Biochemist: The target is an SRPBCC family protein from Intrasporangiaceae.

Target sequence: MKPTLEEQIEIAATPERVWSILADPAAMVRHSPMVMAAYVRSRPVGLGTRAYNLNRKGLLVWPMRTKVIEYDEPRRYAFVAKDNKSVWSFTLEPIEIGTRVTQRRETPTGVSEMSAKFGTLFPGGHDGLEVDLNTGMRSTLESIKREAEGRAA

Starting binder: EEEEFDDDDEEIFFFLLKRFVRAFRRFMEDARKNPGGDDDGTVEELEAAFRFFLDSLREMAEQDFPGFREIMRALEEKMIEQFEEFLRQ

Here is the predicted structure of the unmutated complex.
């Protein structure tokens, strides 16, 4: 499995608008196909904020513990998933038509025990899991785009 | 100063537990409707997914919610009984 997964999208909305939609662990419940529930331990959200997700994919359900490690409004939001050491991030760049959002998932220590178990349960092993994660990341970005562009105030 | 246990930990634990139990019930329902047809492969996949489910919950509870260890142990026992009964049907 590759240590870095990345998806990118351009959204016709300001970085501030996009930030208000995505820079909260709880926002992934409505945007990510994998996140079925989230509990944020403290508010307002910022550097060091901890949260718990309950994730689902097919027959698999698992909790994920996260901690915000970068919170540079409105440009950069990142958190680490404690259980598998993955770092998830959103980078927002202003562009002529609005905002370019790049979502990345980095696994600096390679395949974790949890990721290895996932590979044995998915068709295609670790490669199949990577494709599924990329598809979920794309879906997340498209959901954020729909919200940012659709519900204008 | 960090604390071992507080009201937020209890709220978070039961928030997750309730949703875990709901997800387990759904897992059993989905497995019954869509068994896959392949006896050995399907059973192994179900058992692996169930074990992954339990291991993930146990690890989280041990690391973040040690005060609820007895509740987790009792839940795990119940879930194993239910899963084993499901496999016999």
């Amino acid at each position: 499995m590759k240590p870095t997964l990345e998806e990118q999208i351009e959204i016709a909305a300001t970085p501030e608008r996009v930030w208000s939609i995505l820079a909260d662990p709880a926002a992934m419940v409505r945007h990510s196909p994998m996140v079925m529930a989230a509990y944020v331990r403290s508010r307002p959200v910022g550097l060091g904020t901890r949260a718990y997700n309950l994730n689902r994919k097919g027959l698999l359900v698992w909790p994920m513990r996260t901690k915000v490690i970068e919170y540079d409004e409105p440009r950069r939001y990142a958190f680490v998933a404690k259980d598998n050491k993955s770092v998830w991030s959103f980078t927002l760049e202003p562009i002529e038509i609005g905002t370019r959002v790049t979502q990345r998932r980095e696994t600096p220590t390679g395949v974790s025990e949890m990721s290895a178990k996932f590979g044995t349960l998915f068709p295609g092993g670790h490669d199949g899991l990577e494709v599924d994660l990329n598809t979920g990341m794309r879906s997340t970005l498209e959901s954020i785009k729909r919200e940012a562009e659709g519900r204008a105030a | 100063e960090e604390e071992e246990f507080d009201d937020d930990d209890e709220e978070i634990f039961f928030f997750l537990l309730k949703r875990f139990v709901r997800a387990f019930r759904r897992f059993m329902e989905d497995a019954r409707k869509n068994p896959g047809g392949d006896d050995d492969g399907t059973v192994e996949e179900l058992e692996a997914a169930f074990r992954f489910f339990l291991d993930s919950l146990r690890e989280m509870a041990e690391q973040d919610f040690p005060g609820f260890r007895e509740i987790m142990r009792a839940l795990e026992e119940k879930m194993i009984e239910q899963f084993e009964e499901f496999l016999r049907q």

Every structure and outcome here is computed, and none is measured.

If we introduce D6N, F15I and R19H, should we expect the binder to improve?

Structural biologist: No, expect a steep decline. In the binder's first helix, F15 lies against target A37, A38 and Y39, and R19 grazes A37 and L54; D6, in a loop, has no lasting partner. The mutant cannot be placed reliably. Losing the aromatic ring may matter, but no substitution is isolated.

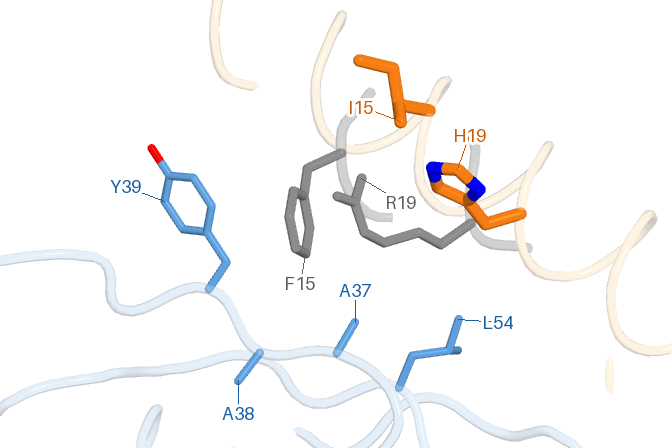
F15I and R19H on the earlier pose near target A37, A38, Y39 and L54, with old side chains gray, new ones orange and target residues blue. Each close-up shows one of several predicted models, with close polar atoms joined by dashes; the text counts only contacts that most of the models share.

Biochemist: Does Q63Y hold the target more firmly than the best design so far?

Structural biologist: No, far less firmly, the prediction says. Q63, in the second helix, hydrogen-bonds to target R65. A rigid tyrosine probably cannot reproduce that bond, and no dependable pose emerges.

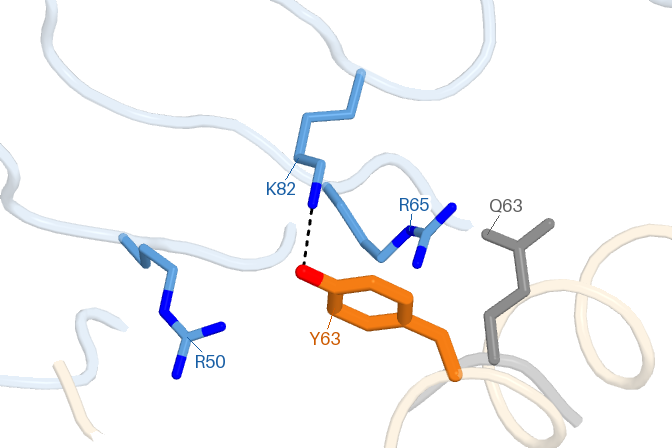
Q63Y near target R50, R65 and K82.

Biochemist: Is binding preserved with F20M?

Structural biologist: No, predicted binding drops sharply. F20 rests on target L54 and P63, and with methionine the docking becomes uncertain. Both residues are hydrophobic, so the flat ring may be what counts.

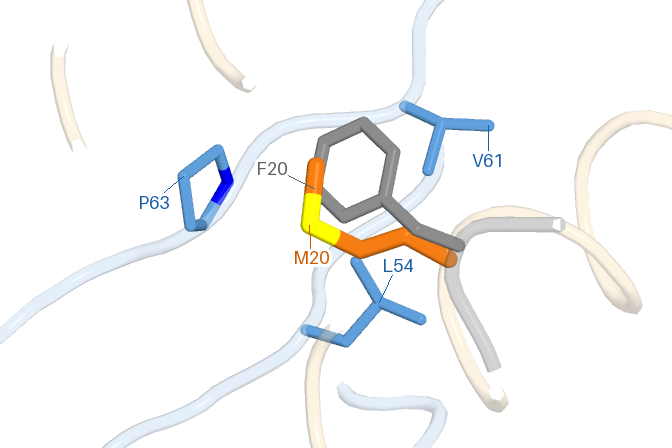
F20M near target L54, V61 and P63.

Biochemist: My colleague thinks M60Q, Q63R and D64A together bind more poorly. Is that true?

Structural biologist: Yes, much more poorly in the model, with no credible pose. Binder M60 covers target Y52 and P63, while D64 hydrogen-bonds to Y52 and forms a salt bridge with R65. Removing that acid and replacing Q63 with arginine beside R65 plausibly creates repulsion, though the effects cannot be separated.

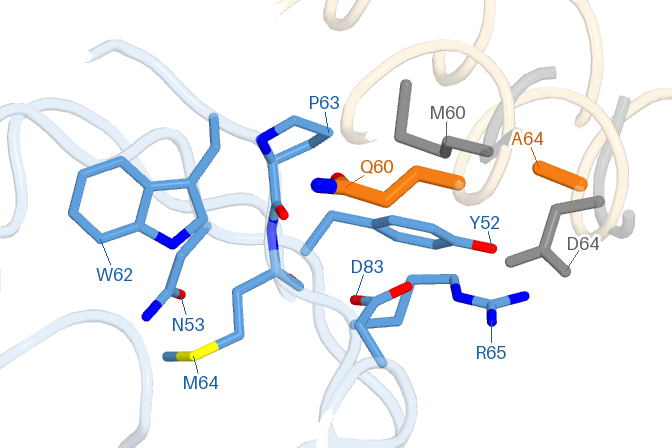
D64A and M60Q on the earlier pose near target Y52, P63 and R65.

Biochemist: Should we expect improvement from F15Y, A23I and M60F?

Structural biologist: No, expect a large decline. Each enlarges an interface residue: F15 at target A37 to Y39, A23 at V61, and M60 at Y52 and P63. Crowding is possible, but without a trustworthy pose I cannot say where.

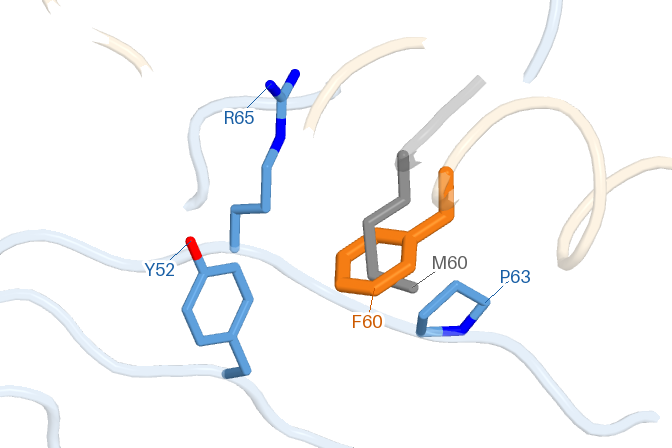
M60F near target Y52, P63 and R65.

Biochemist: Does F65Y tighten the hold?

Structural biologist: No, the modelled hold is far weaker. F65, in the loop after the second helix, leans on target Y52. One added hydroxyl leaves the docking unresolved, perhaps because it finds no hydrogen-bond partner.

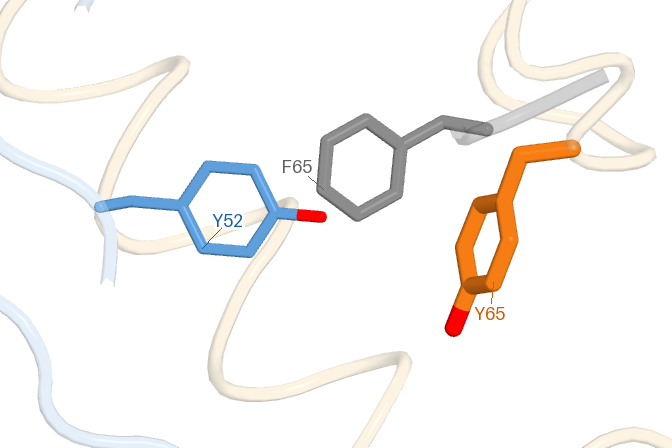
F65Y on the earlier pose beside target Y52.

Biochemist: Does binding survive F52W?

Structural biologist: It is predicted to fall heavily. Binder F52 nestles among target W62 and the helical residues M114, K117 and F118. Tryptophan yields no reliable pose, suggesting it is too large for this niche.

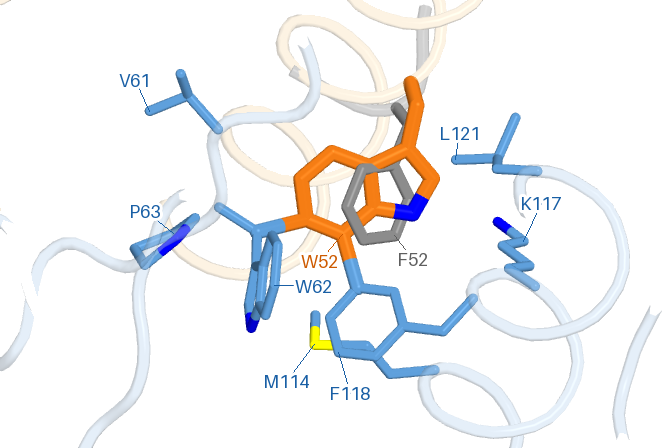
F52W among target W62, M114, K117 and F118.

Biochemist: Is my colleague right that I12F binds more poorly?

Structural biologist: Yes, by a wide predicted margin. Binder I12 fits against target Y39, R41 and Y52. A ring may be the wrong shape there, as the model cannot settle on a placement.

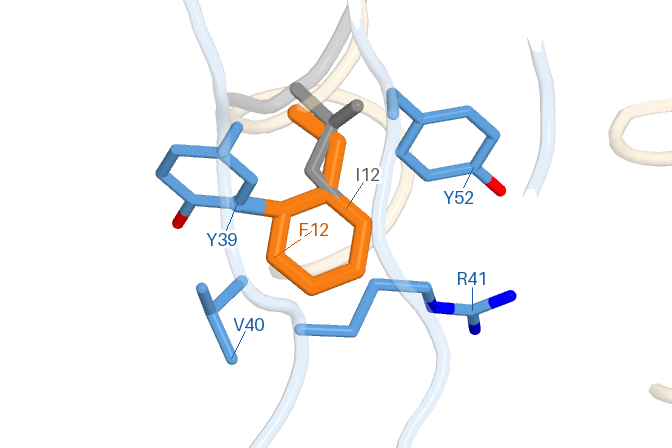
I12F near target Y39, R41 and Y52.

Biochemist: If we introduce A23Q, should the binder improve?

Structural biologist: Yes, improvement is expected. Alanine rests on target V61, whereas glutamine reaches M36 and R56, its length and polar tip plausibly suiting that partly charged patch. Binder F27 gains R56 and V61, and D6 gains a salt bridge with R41, although F20 loses L54. This becomes the best design so far.

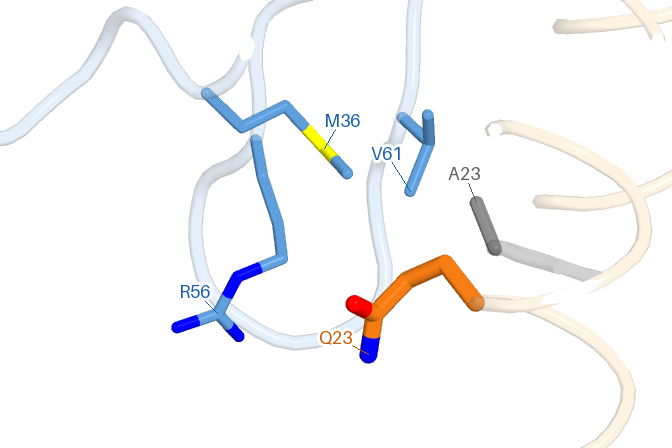
A23Q near target M36, R56 and V61.

Biochemist: Does adding F52L give a firmer grip?

Structural biologist: No, a far weaker one is predicted, with no convincing pose. Binder F52 here touches target W62, M114, K117, F118 and L121. Since smaller leucine and larger tryptophan both fare badly, the niche seems matched to phenylalanine.

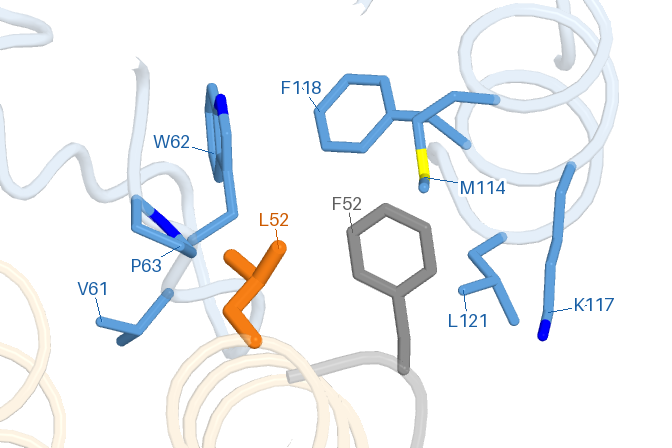
F52L on the earlier pose among target W62, M114, F118 and L121.

Biochemist: Is binding preserved with M60Y?

Structural biologist: No, computed binding is greatly reduced, and the placement is uncertain. Binder M60 sits against target Y52, P63 and R65. With the earlier mutant containing M60F, this suggests little room for a ring.

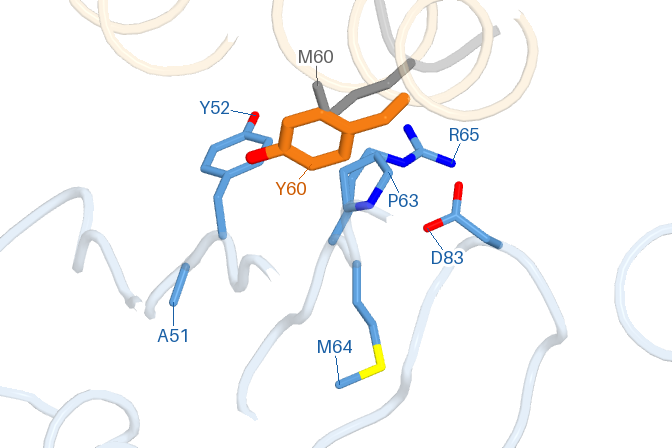
M60Y on the earlier pose near target Y52, P63 and R65.

Biochemist: My colleague expects poorer binding from F27S, D55Y and S56Y. Do you agree?

Structural biologist: Yes, the prediction is much poorer. F27 covers target R56, L59 and V61, but serine only brushes L59. Y55 trades a salt bridge with K117 for contact with M114, and Y56 keeps P63 while adding D83 and M114. The gains apparently cannot offset the losses, though no single substitution can be blamed.

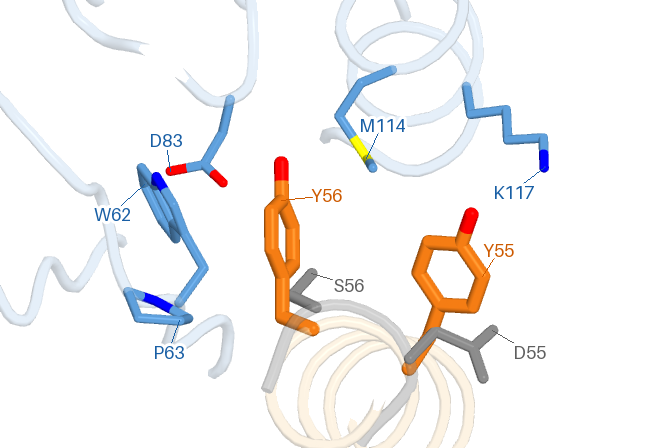
S56Y and D55Y near target P63, D83, M114 and K117.

Biochemist: Should E2N, A48E and A49I improve the binder?

Structural biologist: No, expect a severe decline and no secure pose. E2N removes a salt bridge with target R50, A48E puts a charge near hydrophobic L121, and A49I adds bulk against L59 and L60. This mutant alone cannot tell us which hurts.

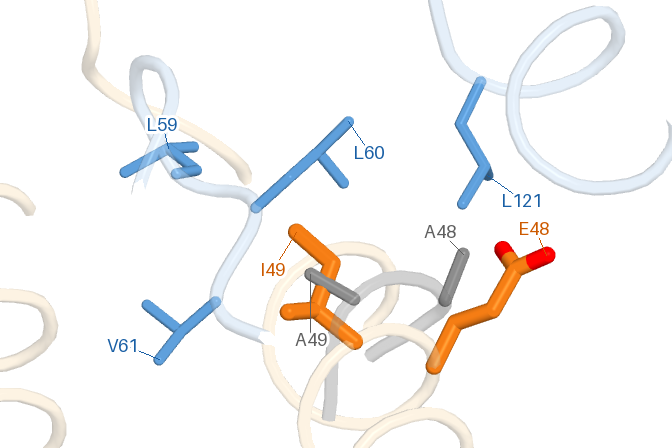
A49I and A48E near target L59, L60 and L121.

Biochemist: Is the target held more firmly with F27V?

Structural biologist: Yes, more firmly in the model. Valine keeps target R56 and L59 but releases V61. Binder F20 gains L54, W62 and P63, while E11 loses Y39 and F15 loses A37. A smaller hydrophobic residue may let the helix settle differently. F27V joins A23Q in the best design so far.

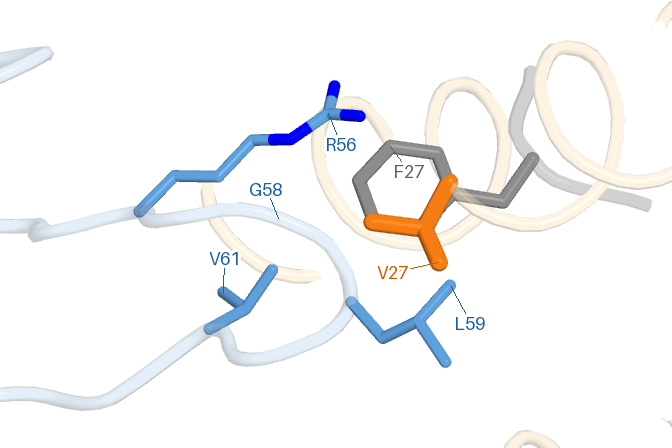
F27V near target R56, L59 and V61.

Biochemist: Is binding maintained with E45R?

Structural biologist: No, it is predicted to weaken greatly. E45 only skims target L59, and arginine finds no stable partner. Yet the binder shifts: Q23 loses target R56, F52 loses L121 and S56 loses P63. The local contacts do not explain this, though charge reversal facing an arginine-rich target may contribute.

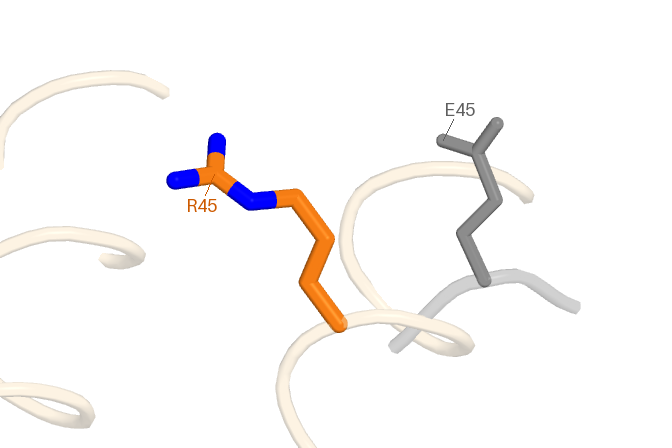
E45R, with the old binder laid onto the new pose and no target residue close enough to draw.

Biochemist: Is it true, as my colleague thinks, that R26G, A49I and F53N together bind more poorly?

Structural biologist: No, they are predicted to bind more strongly. F53 simply lies on target V61, whereas asparagine hydrogen-bonds to the backbone of L59 and V61 and touches L60, chemistry that suits an exposed strand edge. I49 extends from L59 to L60, and G26, like the arginine, only grazes R56. Binder E11 and F15 recover their lost contacts, while F20 gives up W62 and P63.

Credit cannot be divided, but A49I, also in an earlier losing mutant, is evidently tolerable here. All three enter the best design so far.

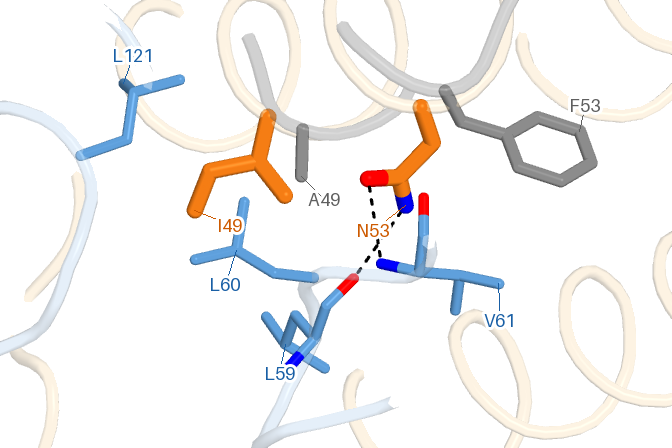
F53N and A49I near target L59, L60 and V61.

Biochemist: Should we expect a gain from M60V?

Structural biologist: No, expect no meaningful change. Valine keeps target Y52, P63 and R65, though binder E59 loses M114. The site seems to accept a smaller aliphatic residue more readily than a ring. Methionine stays.

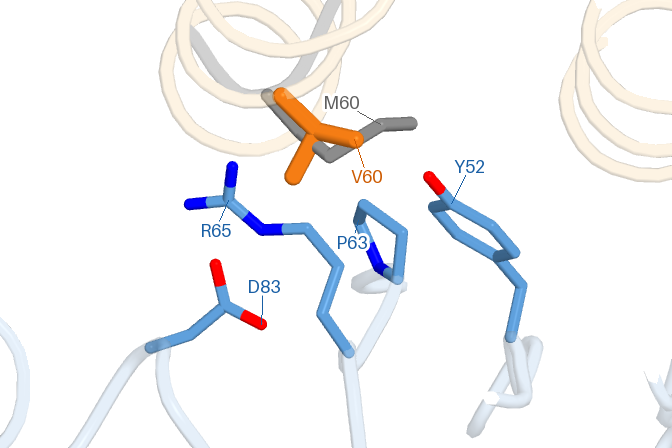
M60V near target Y52, P63 and R65.

Biochemist: Does F50V make the hold firmer?

Structural biologist: No, it is about as firm in the prediction. Neither residue at binder position 50 makes lasting contact with the target, which probably explains the indifference. Phenylalanine stays.

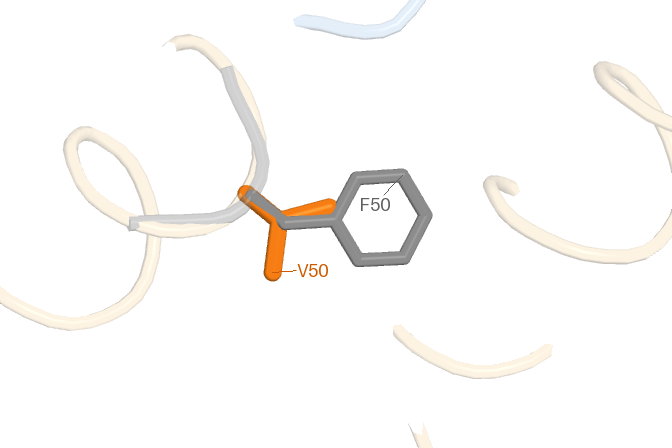
F50V, with no target residue close enough to draw.

Biochemist: Which design is best overall?

Structural biologist: The one carrying A23Q, R26G, F27V, A49I and F53N. Its predicted binding is far better than the starting binder's, and its interface is modelled with confidence.

Final sequence: EEEEFDDDDEEIFFFLLKRFVRQFRGVMEDARKNPGGDDDGTVEELEAIFRFNLDSLREMAEQDFPGFREIMRALEEKMIEQFEEFLRQ

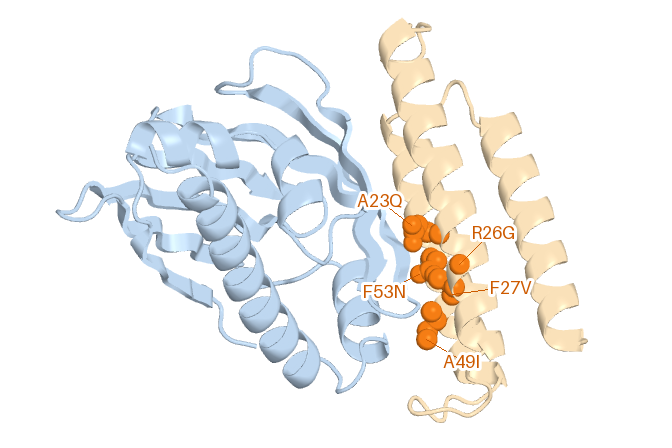
The final complex, with the target pale blue, the binder pale orange and the side chains that differ from the start as orange spheres.

Biochemist: What does this target want from a binder?

Structural biologist: The predictions favor closely fitted hydrophobic side chains bordered by polar partners. On the first helix, that means I12 at target Y39 and Y52, F15 along A37 to Y39, F20 on L54 and V61, and compact V27 on L59. Beyond it, they favor F52 against target M114, F118 and L121, methionine or valine at 60, and F65 on Y52. I49 and the backbone-bonding N53 suit target L59 to V61, although their support comes as part of a group.

The target's arginines are met by acids and amides: binder D9 at R41, Q23 and D30 at R56, Q63 at R65, and D64 at R50 and R65. Of these, only Q23 and Q63 are probed singly.

The predictions argue against rings at binder positions 12, 60 and 63, methionine at 20, resizing F52, tyrosine at 65 and arginine at 45. They favor matching shape and hydrogen bonding over simply adding bulk.